The target is ribonuclease VapC from an Acidimicrobiia bacterium.

Target sequence: MILADTSAWMEYDRGTDSPAHRKLVELIAEGGQNVAVTEPVLMEVLGGANDDQNHQRLYNLLTSLSWLAMNPAADFEGAARINRVCRTSGVAAPGYIVCMIANIAMRTESEILTADQDFHRVAELFPLKFAAMP

Starting minibinder sequence: MPDDLFDNPRSPELMRALGELFKRAERRHAGADPDEQARVVREFFLAMGDIFEGRDPERAFRRIERLA

Modelled complex:
Amino acid sequence: MILADTSAWMEYDRGTDSPAHRKLVELIAEGGQNVAVTEPVLMEVLGGANDDQNHQRLYNLLTSLSWLAMNPAADFEGAARINRVCRTSGVAAPGYIVCMIANIAMRTESEILTADQDFHRVAELFPLKFAAMP
Amino acid sequence: MPDDLFDNPRSPELMRALGELFKRAERRHAGADPDEQARVVREFFLAMGDIFEGRDPERAFRRIERLA
């Protein structure tokens, strides 16, 4: 399963023709069965949208895909561990949303699709896997 | 706010509100030490989980508002 983060969805929404944008177009064209959404991603995407029509379009698209449900207590504990290990190991600590998404991906054996380099900082210390991009 | 906001715990209105409140909570506590920042985020996601599971979602949402 591929878990696309907020930055990948922003590339898609903006039509940037970046590798993340092109990968999402490919996954959606293949039926959307191999790309997933989770609550932290949906929350950030919708919280960042600027108008009601864009919120509804993004909501309809994201909720049509596969779903990786957040476990709030367990995923917070995993995210806090990632944040602490990064901070104490000299790696710039990513925000808690990045750590939540990374924890969900690792526990579900999913690959991250992202345009955000913060996930690569997590991968220096944790077994986080990345989706191939064109 | 619609009276039925919590009927769909992943509705576009609720998820937008949670996203805006999380950004606000982050800004409000940006100067706090790391342990206090962790506590705020923990309380946010636990309350969010209560909303998703229908465990007194109106009270859980007010808990989130107090963090922001």

All structures and binding effects described here are computed, not measured.

## Round 1: Arg10

The binder receives proline in place of Arg10, a loop residue that lies against target Glu39 and Trp67, forms a salt bridge with Glu39 and makes a backbone hydrogen bond to target Tyr59. Predicted binding is reduced, so the starting design remains the baseline. Proline keeps only the hydrogen bond, and the lost charge pair is a likely cost.

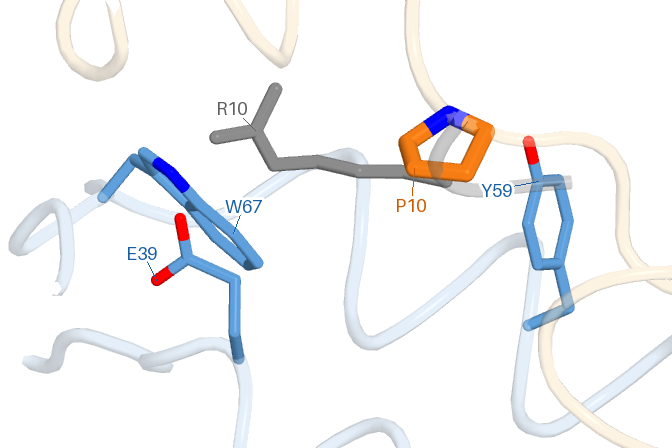
Proline in place of Arg10 near target Glu39, Tyr59 and Trp67, with the old side chain gray, the new one orange and target residues blue. Each close-up shows one of several predicted models, with close polar atoms joined by dashes; the text goes by what most predictions agree on, which may be fewer bonds.

## Round 2: Lys23

This swap puts arginine in place of binder Lys23, which hydrogen-bonds to the backbone of target Gly47. Predicted binding is essentially unchanged, and lysine stays. Arginine makes the same bond, so either donor appears to serve.

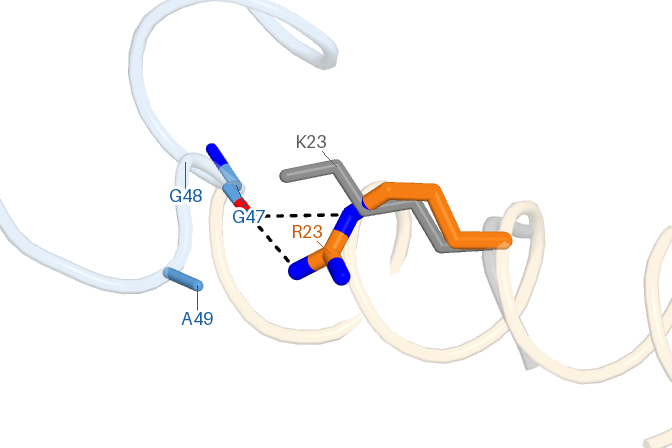
Arginine in place of Lys23, beside target Gly47, Gly48 and Ala49.

## Round 3: Arg16

Phenylalanine goes in place of Arg16, in the binder's second helix. The arginine rests on target Leu46 and His55, hydrogen-bonds to His55 and pairs with target Asp52. The swap comes out behind in the prediction. The ring touches target Gly47 and His55 but can make neither polar interaction, which probably explains the decline.

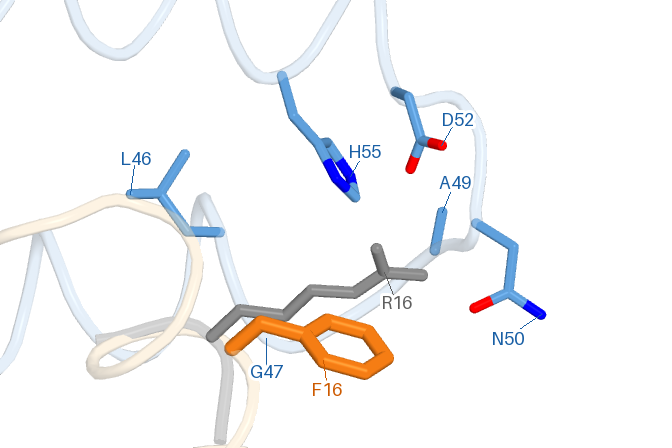
Phenylalanine in place of Arg16, with target Leu46, Gly47, Asp52 and His55.

## Round 4: Ser11 and Leu18

The binder takes threonine in place of Ser11, which grazes target Tyr59, and histidine in place of Leu18, which sits on target Met43. Predicted affinity decreases sharply. No reliable bound arrangement emerges. A polar ring may suit the greasy methionine poorly, but neither swap is tested alone.

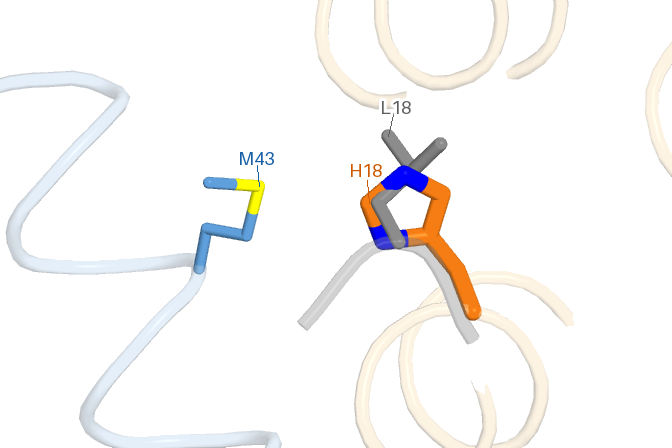
Histidine in place of Leu18, next to target Met43.

## Round 5: Arg16 and Arg42

This round puts tryptophan in place of binder Arg16, the partner of target Asp52, His55 and Leu46, and tyrosine in place of binder Arg42, which lies on target Phe76 and pairs with Glu77. The combination is expected to reduce affinity greatly. The rings retain contact with His55 and Phe76 respectively, but both salt bridges vanish. That is a plausible cause, though each swap's share is unknown.

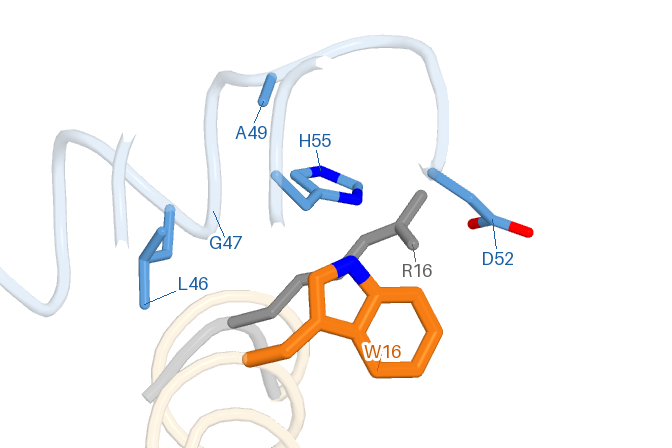
Tryptophan in place of Arg16, near target Leu46, Asp52 and His55.

## Round 6: Phe22 and Pro34

The swaps are leucine in place of binder Phe22, which covers target Met43 and Ile97, and lysine in place of binder Pro34, which meets target Arg87. The pair is computed to be unfavorable. Leucine reaches only Ile97, and lysine finds no lasting partner. Either thinner hydrophobic cover or a positive charge near Arg87 could be responsible.

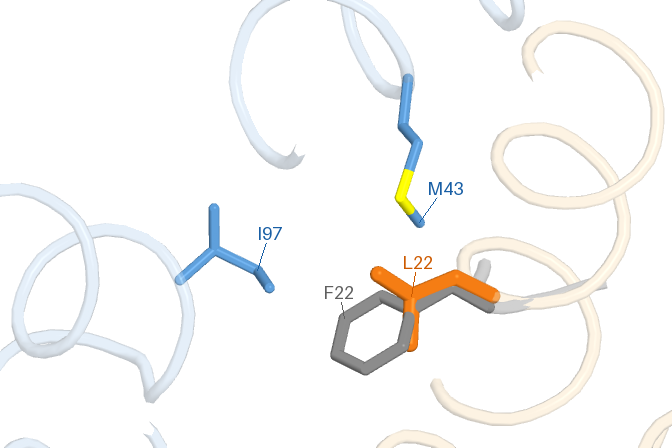
Leucine in place of Phe22, with target Met43 and Ile97.

## Round 7: Arg16 and Leu18

Phenylalanine in place of binder Arg16 now comes with lysine in place of binder Leu18. The old residues touch target Leu46, Asp52 and His55, and target Met43, respectively. The design comes out far behind in the prediction, and its position on the target is uncertain. Phenylalanine alone costs less in round 3, suggesting that a charge beside Met43 adds to the damage.

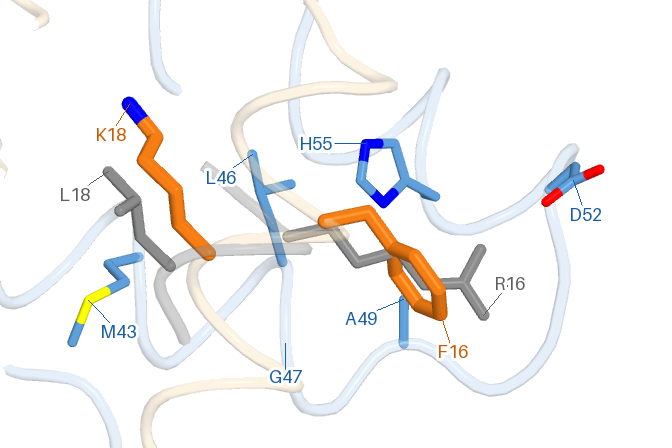
Phenylalanine in place of Arg16 and lysine in place of Leu18, near target Met43, Leu46, Asp52 and His55.

## Round 8: Arg10

The binder gets methionine in place of Arg10, whose target partners are Glu39, Tyr59 and Trp67. Predicted binding is severely reduced. The binder settles into no dependable placement. Like proline, methionine cannot pair with Glu39, which points to a need for the charge, although the contacts do not explain why it fares worse than proline.

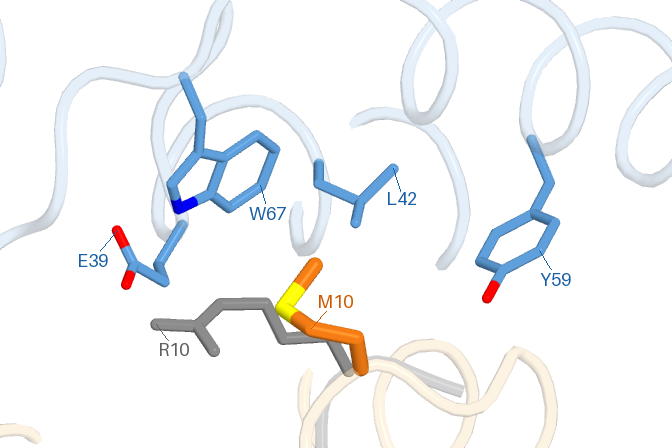
Methionine in place of Arg10, with target Glu39, Leu42, Tyr59 and Trp67.

## Round 9: Met15

This swap puts phenylalanine in place of Met15, which faces target Glu39, Leu42 and Met43 from the binder's second helix. Predicted affinity increases, and the design becomes the baseline. The ring keeps those neighbors and also reaches target Leu46, while binder Arg10 loses touch with target Trp67. A broad, rigid side chain probably fills this largely hydrophobic patch better than flexible methionine.

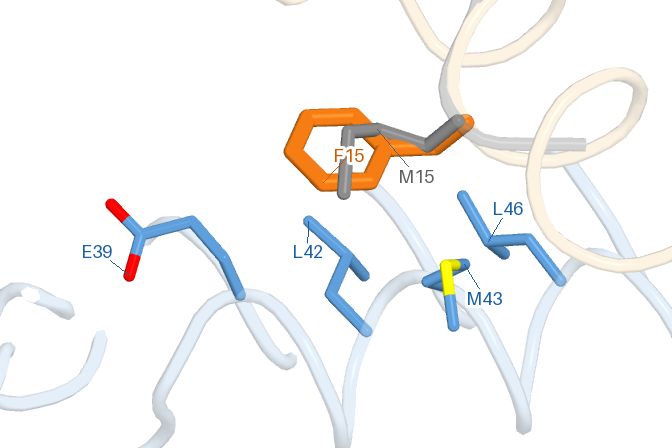
Phenylalanine in place of Met15, among target Glu39, Leu42, Met43 and Leu46.

## Round 10: Glu20

Asparagine goes in place of binder Glu20, which rests against target Gly47. The design is about level with the baseline in the prediction and is not kept. The shorter side chain only brushes Gly47, so that contact seems to contribute little.

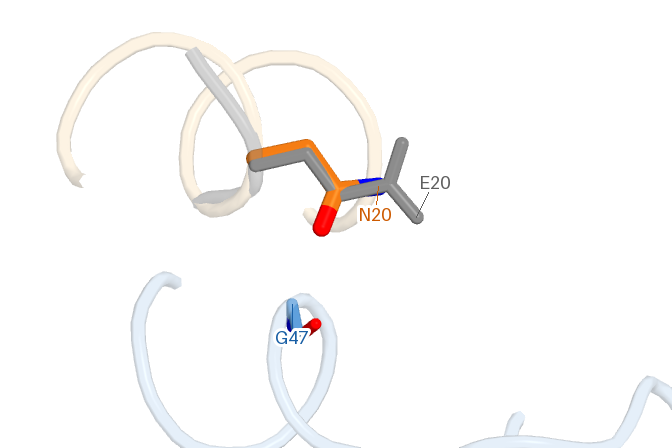
Asparagine in place of Glu20, beside target Gly47.

## Round 11: Phe15

The binder takes threonine in place of Phe15, the ring on target Glu39, Leu42, Met43 and Leu46. The swap is computed to be strongly unfavorable. Threonine touches only the two leucines, and other contacts shift, with binder Leu18 leaving Met43 and binder Arg16 leaving Leu46. Together with round 9, this suggests the position needs hydrophobic bulk.

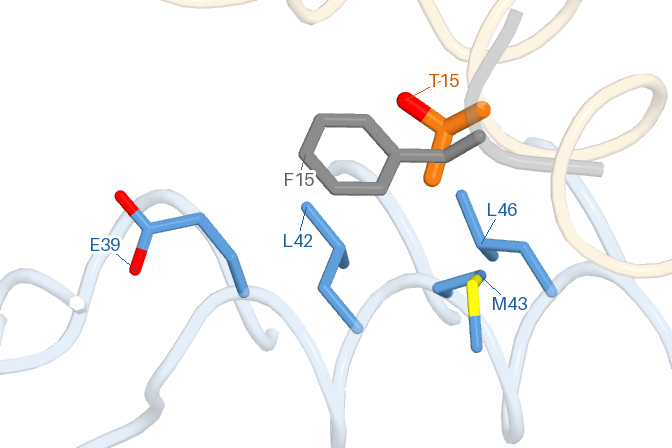
Threonine in place of Phe15, with target Glu39, Leu42, Met43 and Leu46.

## Round 12: Phe22

This round puts lysine in place of binder Phe22, which lies across target Met43 and Ile97. Predicted affinity decreases steeply. Lysine still touches both and even forms a salt bridge with target Glu44. The new pair apparently cannot repay the loss of the ring and the cost of bringing a charge onto a nonpolar surface.

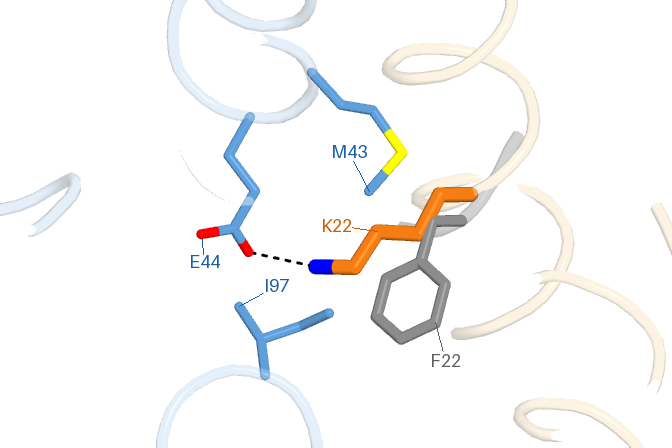
Lysine in place of Phe22, near target Met43, Glu44 and Ile97.

## Round 13: Leu18 and Ala38

The binder receives tyrosine in place of Leu18, which contacts target Met43, and glutamate in place of Ala38, a third-helix residue that just skims target Phe76 and Tyr96. The pair is expected to enhance affinity, and both swaps join Phe15 in the baseline.

Tyrosine stays on Met43, while glutamate lies along target Phe76 and Ala80 and forms a salt bridge with target Arg84. Binder Phe44 and Met48 lose contact with target Met43 and Met70, respectively. The new charge pair and an aromatic ring against methionine are both plausible gains, but they cannot be separated.

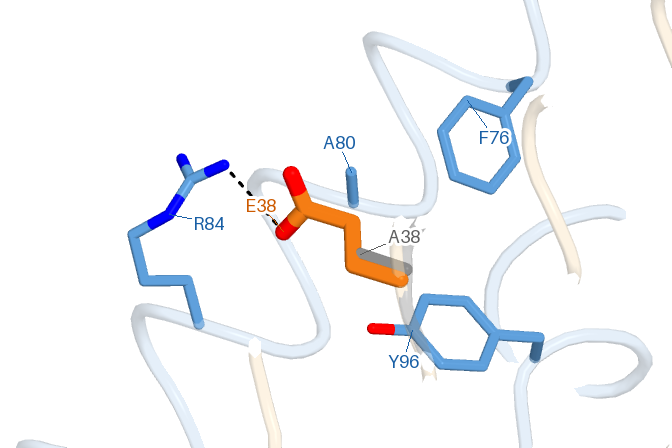
Glutamate in place of Ala38, with target Phe76, Ala80, Arg84 and Tyr96.

## Round 14: Met1 and Val41

The swaps are leucine in place of binder Met1, which has no stable target contact, and alanine in place of binder Val41, which touches target Phe76 and Tyr96. Predicted binding is about the same, and neither is kept. Leucine stays free and alanine still meets both rings, so a smaller side chain seems tolerable there. Binder Lys23 loses its bond to target Gly47 without evident cost.

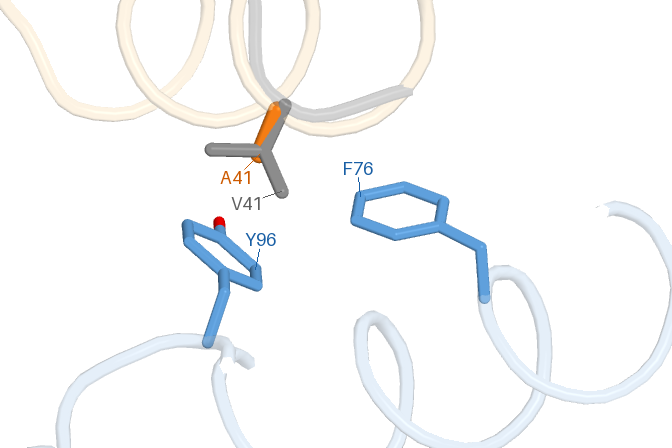
Alanine in place of Val41, against target Phe76 and Tyr96.

## Round 15: Asp4

Serine goes in place of Asp4, a residue in the binder's first helix with no persistent target contact. The swap comes out far behind in the prediction. Serine makes no lasting contact either, but the interface shifts: binder Arg42 loses its salt bridge to target Glu77, and binder Phe45 leaves target Met43, among other changes. The cause is unclear, though an effect on the binder's own fold is possible.

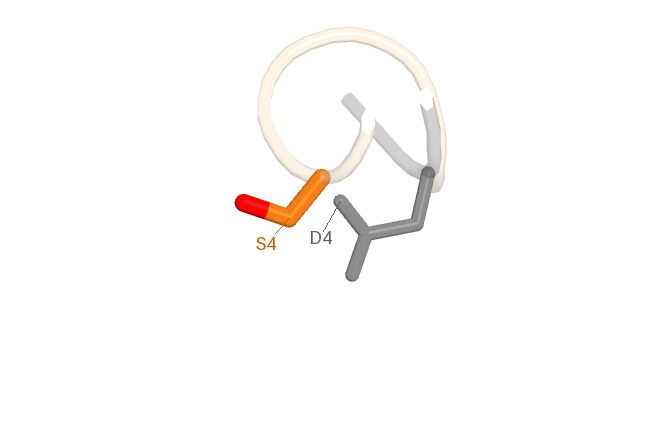
Serine in place of Asp4, with no target residue close enough to draw.

## Round 16: Glu20

This swap puts glutamine in place of binder Glu20, the neighbor of target Gly47. Predicted affinity holds roughly steady, and glutamate stays. Glutamine preserves the contact, although binder Lys23 no longer bonds to Gly47. As with asparagine, removing the charge appears to matter little.

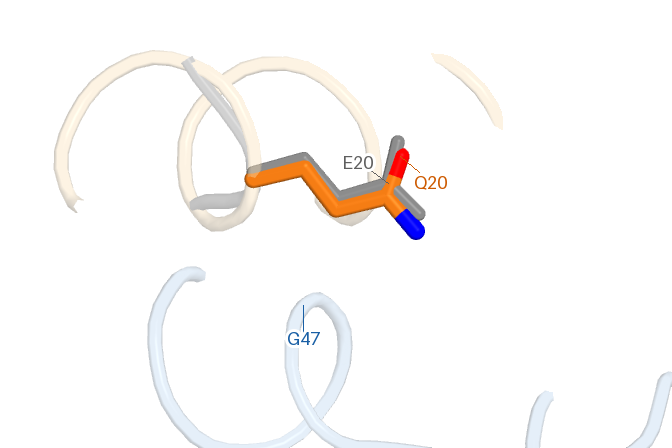
Glutamine in place of Glu20, next to target Gly47.

## Round 17: Met1

Leucine in place of binder Met1, which does not engage the target steadily, is now tried alone. Predicted binding is effectively unchanged, and the baseline stands. Leucine also finds no partner, as fits a terminus outside the interface.

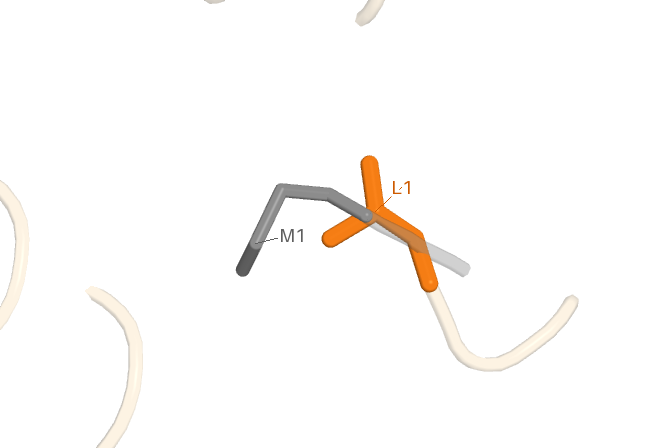
Leucine in place of Met1, with no target residue near enough to show.

## Round 18: Phe52

The binder gets leucine in place of Phe52, a third-helix residue lying against target Glu39. The swap is computed to be roughly neutral and is not adopted. Leucine only grazes target Glu39 and Met70, while binder Phe44 and Met48 regain their contacts with target Met43 and Met70, perhaps compensating.

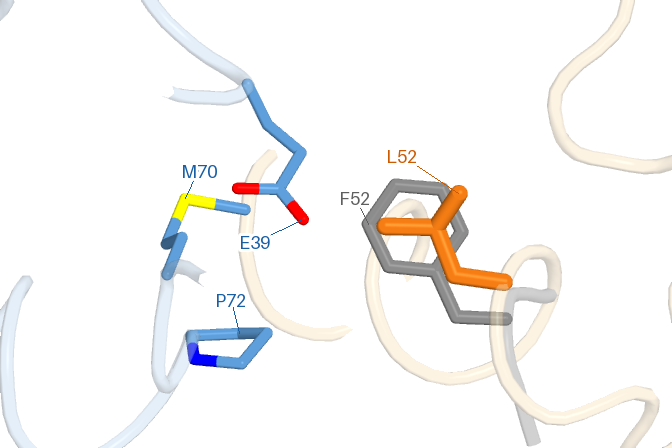
Leucine in place of Phe52, near target Glu39, Met70 and Pro72.

## Round 19: Ala17

This round puts leucine in place of binder Ala17, which has no regular target partner. Predicted affinity barely moves, so alanine stays. Leucine gains no contact, suggesting that the extra bulk misses the target.

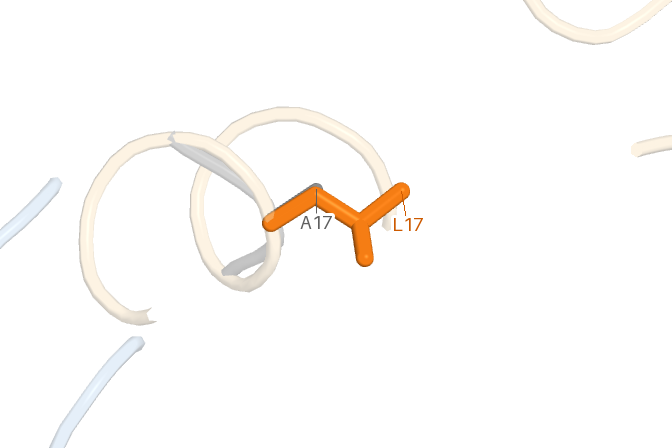
Leucine in place of Ala17, with no target residue within drawing range.

## What the predictions favor

The best design is the baseline from round 13, carrying Phe15, Tyr18 and Glu38. It comes out far ahead of the start in the prediction, with a confidently modelled interface.

Final sequence: MPDDLFDNPRSPELFRAYGELFKRAERRHAGADPDEQERVVREFFLAMGDIFEGRDPERAFRRIERLA

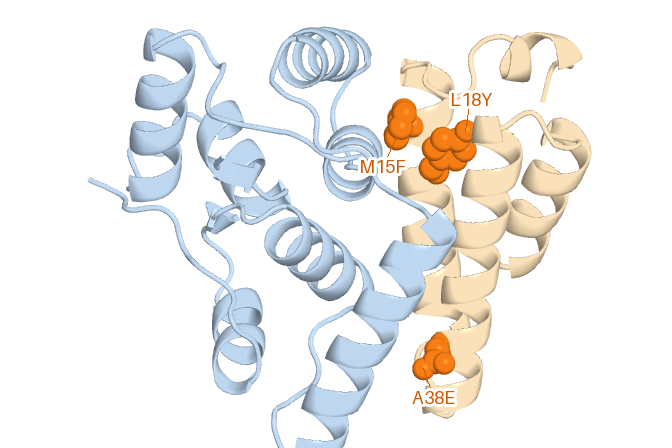
The final complex, with the target pale blue, the binder pale orange and the side chains that differ from the start as orange spheres.

The predictions favor large, mostly nonpolar side chains around target Met43: phenylalanine at binder positions 15 and 22, and tyrosine or leucine at 18. Binder Phe45, never swapped, extends this core across target Met43, Met70, Phe76, Ile97 and Met100.

Around the core, they favor complementary charges: binder Arg10 with target Glu39, and binder Arg16 with target Asp52. Binder Arg42 with target Glu77 and binder Glu38 with target Arg84 fit this pattern, though both are tested only in double swaps. Binder positions 1, 17, 20, 23, 41 and 52 tolerate the substitutions tried.

The predictions argue against small or charged residues in the core, even when a new salt bridge forms, and against trading the salt-bridging arginines for uncharged side chains. They also favor keeping binder Asp4, despite its lack of target contact.